Engineer: The target is the globin domain of Salmonella typhimurium flavohemoprotein, and the design is an 81-residue helical minibinder.

Target sequence: MLDAQTIATVKATIPLLVETGPKLTAHFYDRMFTHNPELKEIFNMSNQRNGDQREALFNAIAAYASNIENLPALLPAVEKIAQKHTSFQIKPEQYNIVGTHLLATLDEMFNPGQEVLDAWGKAYGVLANVFIHREA

Starting binder: SAREEFLRKVERMAEEAMELAREFGFDEEKMRRIVERYREAAREATPEQRDSVLMQMGLNLRFNQLAAAFDLAARRLRRNQ

Co-folded model of the target and the binder:
């Protein structure tokens, strides 16, 4: 599980996340389209103005960061959600792609230093492993 | 047909999302609007777009469900403090 320093480090970024808002997720999605062009058709086809997709991801990141000190109490609910969605075919590599671009986005927008990036990597890794192991 | 199989898979994903919302007390109206947008996208999808629709639907539903679950679990912890 996450140690106290990691929790404190992630929580310290929350004011920046809130101040940046959808610009953070816009950068994330722009990055993903550059490196994974097949995803571009999804946004066009859904008639979504990229805002709906960007807000969903931002809301999940913000909610996770805001509740990270309570992660042990949250994981059972997350595990039940993962088990209920076996028809979802989200591959482990797709979770890794999300993580890679999340960390690169934080680095490029905030340049927060390796300690901050390592803390976010650990935090995201805990969440992603729940879904990766469920799908294995 | 391949289109019918694809649409059945989209409908199963939508039904599972609604069942989870009812089970955990998420905002059903918000979730219904999300699944309906994907039903519409699926009906219009070309054969080449179908895998992308499934991937986008899965990721988007998953992130919305996580945000809702975190908010509900946090509210329970605050009540118990």

Where is the site?

Analyst: It is mostly helical, with nonpolar target residues such as Phe43, Leu57, Val78 and Phe131, polar ones such as His85 and Glu135, and a loop bearing Phe88. The binder's third helix makes most of the contacts, while its first lies along the target from Lys80 to Gln89. All structures and binding effects here are computed predictions, not experimental findings.

Engineer: Tell me whether R12Q, E16N and F26W together affect binding.

Analyst: They don't appear to in the predictions, so the start remains the incumbent, our best design so far. Binder position 16 trades a hydrogen bond to target Ser87 for one to the His85 backbone. Binder Trp26 settles against target Ile81 as binder Leu20 leaves it, and position 12 stays marginal. These exchanges may cancel out.

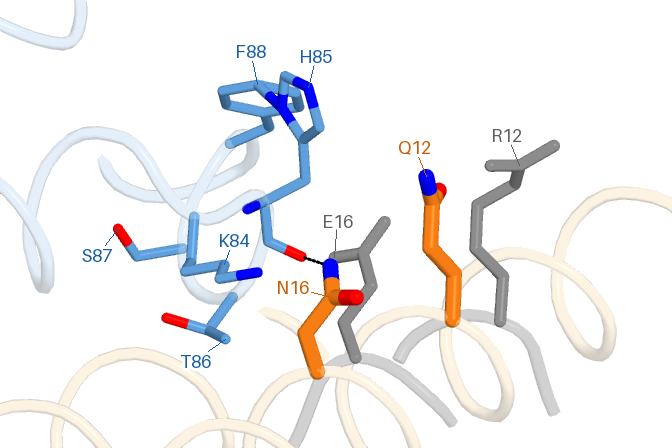
E16N and R12Q, with old side chains gray, new ones orange, and target Lys84 through Phe88 blue. Each close-up shows one of several predicted models, with close polar atoms joined by dashes; some don't hold up in repeat predictions, and the text doesn't count them.

Engineer: Claim: the L20R, E48N, F63L variant binds better than the incumbent. Agree or disagree?

Analyst: Disagree; it's predicted to be about equal, and isn't kept. In the incumbent, Leu20 rests on target Ile81, Lys84 and His85, Phe63 meets target Leu57, Ala60 and Val98, and Glu48 has no lasting contact. The variant can't be placed reliably, so its contacts offer no explanation.

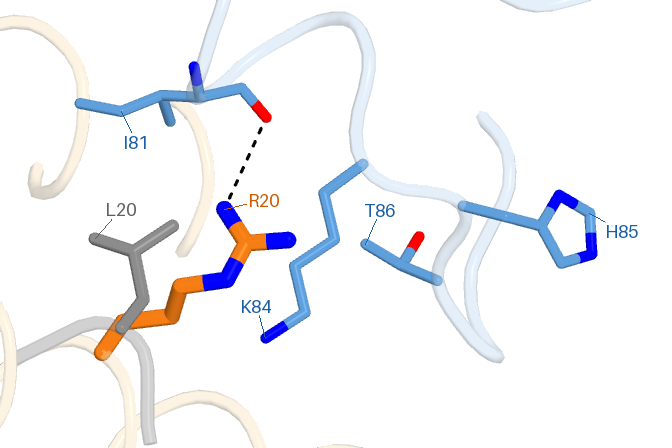
L20R with target Ile81, Lys84, His85 and Thr86.

Engineer: Before I put N60D on the order sheet, does it hurt binding?

Analyst: No, it's predicted to help, and it joins the incumbent. Both asparagine and aspartate at this third-helix position only graze target Gln53 and Ala56. The replacement adds a negative charge with little change in size, but the contacts don't explain the gain.

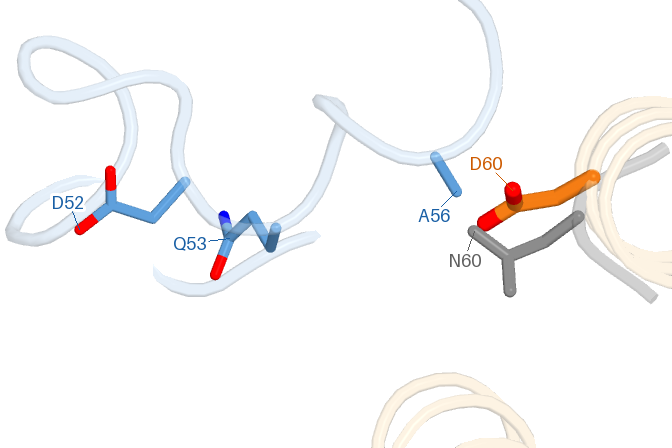
N60D with target Asp52, Gln53 and Ala56.

Engineer: Does combining F26I, N64E and F70Y affect binding?

Analyst: It seems to: predicted binding probably weakens, so the incumbent stays. Binder loop position 26 loses target Ile81, and position 64 remains peripheral. Binder Tyr70 keeps much of phenylalanine's packing but brings a hydroxyl among target Leu74, Val78 and Leu127. Lost packing or a buried polar group could each carry a cost.

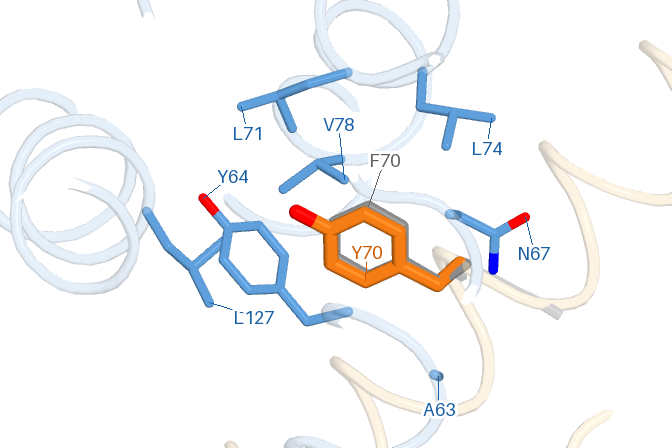
F70Y with target Tyr64, Leu74, Val78 and Leu127.

Engineer: Claim: E16W alone beats the incumbent. Agree or disagree?

Analyst: Disagree; it's modelled to bind worse and is dropped. The binder's first-helix Glu16 hydrogen-bonds to the side chain and backbone of target Ser87. Tryptophan instead lies against target Ile81, Lys84 and His85, and the binder shifts. In this setting, the new packing apparently doesn't repay what is lost.

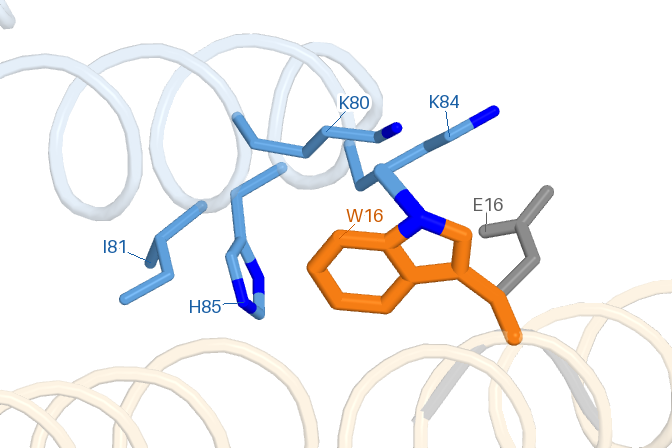
E16W with target Lys80, Ile81, Lys84 and His85, the old binder overlaid on the new pose.

Engineer: Would ordering E16N, S52L and G58S together cost me any binding?

Analyst: No, the step is computed to be essentially neutral, and isn't carried forward. On the binder's third helix, Leu52 reaches beyond target Leu39 to Glu38 and Ile42, and Ser58 hydrogen-bonds to target His85. But the pose moves, and binder Asn16 gives up target Ser87 for the Lys84 backbone, perhaps offsetting those additions.

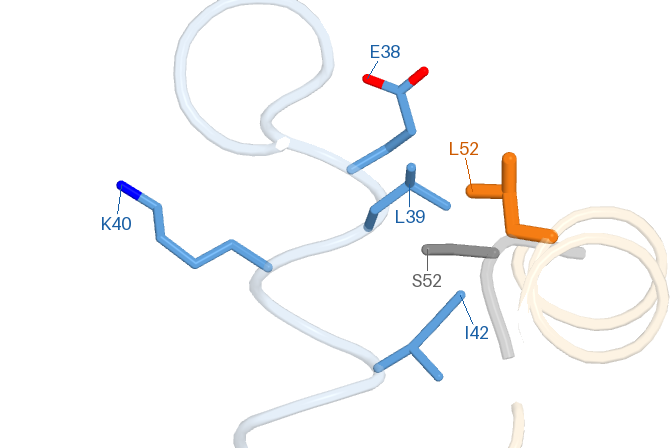
S52L with target Glu38, Leu39, Lys40 and Ile42.

Engineer: Tell me whether Q49N, Q56F and G58S change binding.

Analyst: They seem to: predicted binding improves greatly, and all three enter the incumbent. Binder position 56 moves from target Phe33 and Ile42 to Tyr29 and Leu39, plausible partners for an aromatic ring. Binder Ser58 fits against target Phe88 and Ile90, which glycine hardly reaches, while binder loop position 49 loses its hydrogen bond to the target's Glu41 backbone. Better packing may be responsible, though no replacement is isolated.

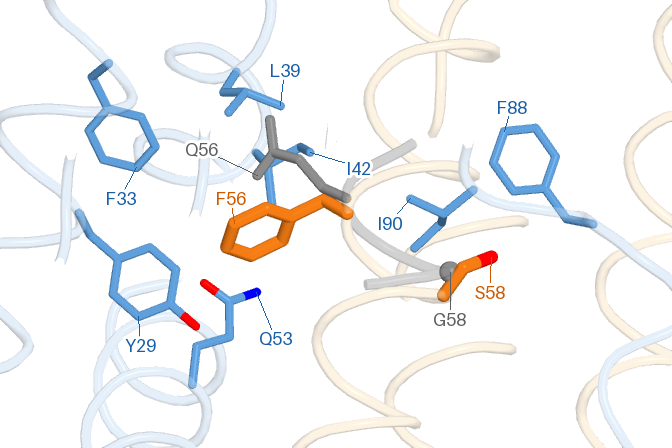
Q56F and G58S with target Tyr29, Leu39, Phe88 and Ile90.

Engineer: Claim: adding E16W, D51E and L54M makes a better binder. Agree or disagree?

Analyst: Disagree; it's expected to bind worse, so none is kept. Binder position 16 exchanges hydrogen bonds with target Thr86 and Ser87 for packing against Lys84, His85 and Phe88. Binder position 51 stays off the target, and Met54 touches target Phe88 as leucine does. The lost bonds may matter, as may binder Phe56 parting from target Tyr29.

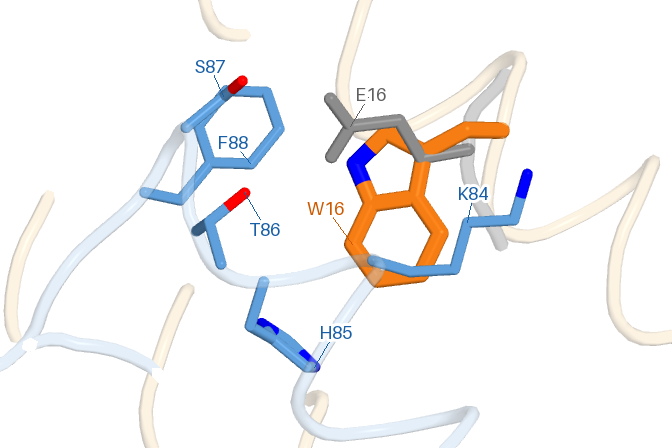
E16W with target Lys84 through Phe88.

Engineer: Before I order A45Y, R62Q and Q65S together, do they hurt?

Analyst: Yes, predicted binding suffers badly, and the incumbent stands. The binder's third-helix Arg62 forms a salt bridge with target Glu135 and hydrogen-bonds to His85, Tyr95 and the Phe88 backbone. Shorter, uncharged glutamine keeps only the Tyr95 bond among these. Binder position 65 also loses its bond to target His85, while loop position 45 stays clear. Dismantling this polar network is the likely cause.

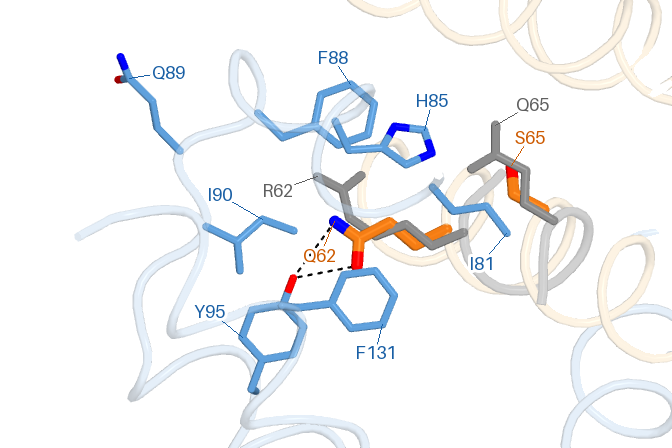
R62Q and Q65S with target Ile81, His85, Phe88 and Tyr95.

Engineer: Do R37N, A45E and F63K make a difference to binding?

Analyst: They seem to: modelled binding weakens sharply, so they are discarded. The incumbent's Arg37 and Ala45 have no stable partners, whereas its Phe63 sits on target Leu57. Putting a charged lysine in that nonpolar spot could be costly, but there is no dependable pose to check this against.

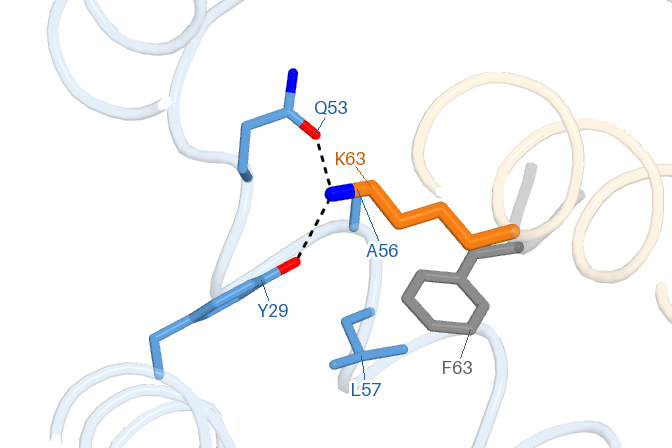
F63K with target Tyr29, Gln53, Ala56 and Leu57.

Engineer: Claim: A67W improves on the incumbent. Agree or disagree?

Analyst: Disagree; it's predicted to bind far worse, and alanine stays. Binder Ala67, on the third helix, nestles against target Ala60. Tryptophan also reaches target Asn59, but distant contacts change, with binder Glu16 losing hydrogen bonds to target Thr86 and Ser87. That suggests too little room for a bulky ring.

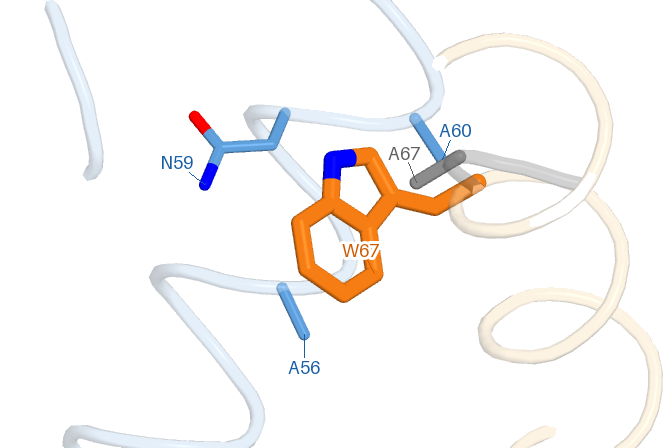
A67W with target Ala56, Asn59 and Ala60.

Engineer: If E16W, F24M and L54M go on the order sheet, does binding suffer?

Analyst: No, they help slightly in the predictions, giving a new incumbent. Binder Trp16 lies on target Lys84, His85 and Phe88, and binder Met54 keeps the Phe88 contact. On the first helix, Met24 touches target Ala77 and Ile81 as well as Lys80, phenylalanine's partner. Flexible methionine may help accommodate the tryptophan, but this step also lacks the D51E of the earlier combination, so the credit is uncertain.

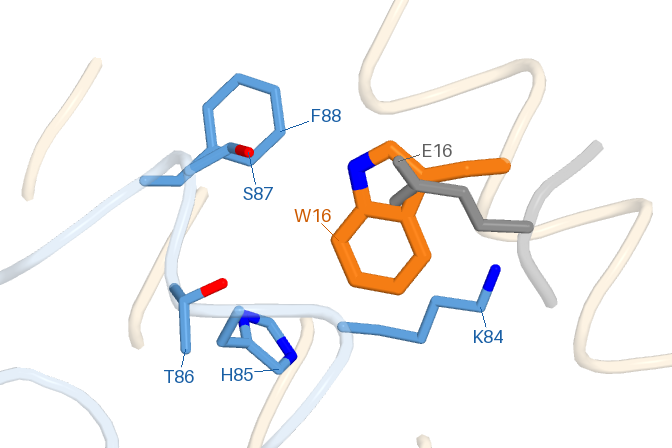
E16W with target Lys84, His85, Thr86, Ser87 and Phe88.

Engineer: Tell me whether W16Y, R37Q and M54T affect binding.

Analyst: They seem to: computed binding weakens, and they aren't adopted. Binder Gln37, on the second helix, replaces a like-charge approach to target Arg49 with a hydrogen bond. However, binder Tyr16 loses target His85, binder Thr54 loses target Phe88, and binder Arg62 loses its bonds to both and its salt bridge to target Glu135. Those losses plausibly outweigh the relief of repulsion.

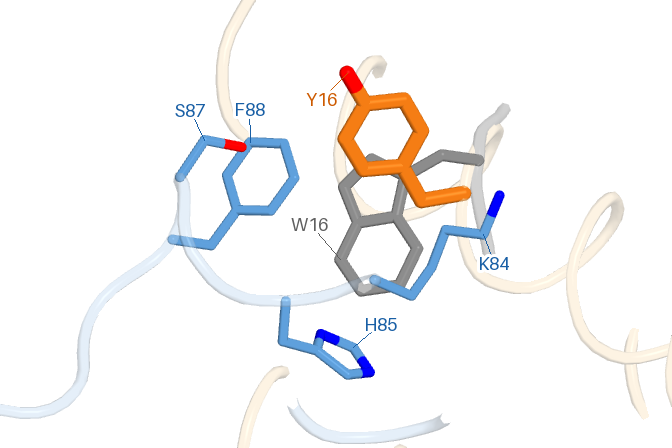
W16Y with target Lys84, His85, Ser87 and Phe88.

Engineer: Claim: the V35I, E44R, L77Q variant binds better than the incumbent. Agree or disagree?

Analyst: Agree, it's predicted to bind slightly better, and all three are kept. On the binder's second helix, Arg44 reaches target Met45, where glutamate has no consistent contact. Binder position 35 stays off the target, and position 77 still just brushes target Asn67. Binder Val53 also gains target Phe43, so a little extra packing may explain it.

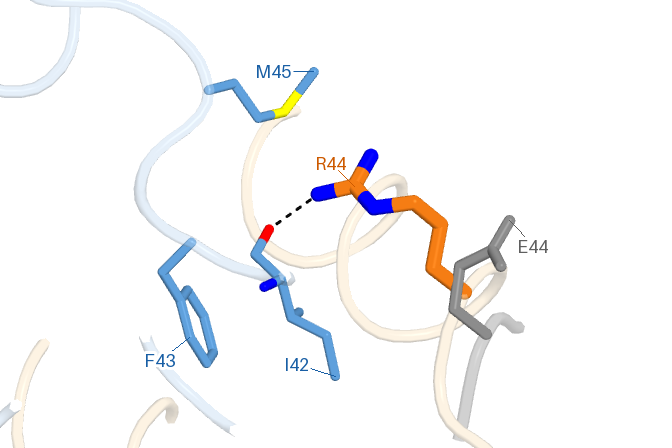
E44R with target Ile42, Phe43 and Met45.

Engineer: Which design is best overall?

Analyst: This last incumbent, carrying E16W, F24M, V35I, E44R, Q49N, L54M, Q56F, G58S, N60D and L77Q. It's predicted to bind far better than the start, with moderate confidence in the modelled interface.

Final binder: SAREEFLRKVERMAEWAMELAREMGFDEEKMRRIIERYREAARRATPENRDSVMMFMSLDLRFNQLAAAFDLAARRQRRNQ

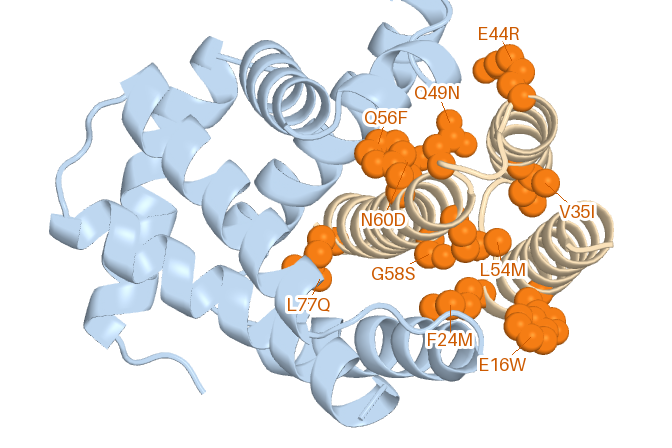
The whole final complex, with the target pale blue, the binder pale orange, and side chains that differ from the start as orange spheres.

Engineer: So what does this target want from a binder?

Analyst: The predictions favor a third helix that combines nonpolar packing with precise polar contacts. Binder Phe56 and Phe63 sit around target Tyr29, and binder Leu66 and Phe70 around target Val78. Binder Arg62 supplies the length and charge to link target His85, Tyr95 and Glu135, with binder Gln65 also bonding to that histidine. Aspartate is favored over asparagine at binder position 60, and in the final model it hydrogen-bonds to target Tyr29 and Gln53.

On the first helix, Trp16, Leu20 and Met24 offer hydrophobic surface to the target between Ala77 and Phe88, though that tryptophan comes out ahead only alongside both Met24 and Met54. The predictions argue against bulk at binder position 67. Less directly, since those steps combine replacements, they also disfavor lysine at 63, shortening 62 and 65 together, and smaller side chains in place of Trp16 and Met54.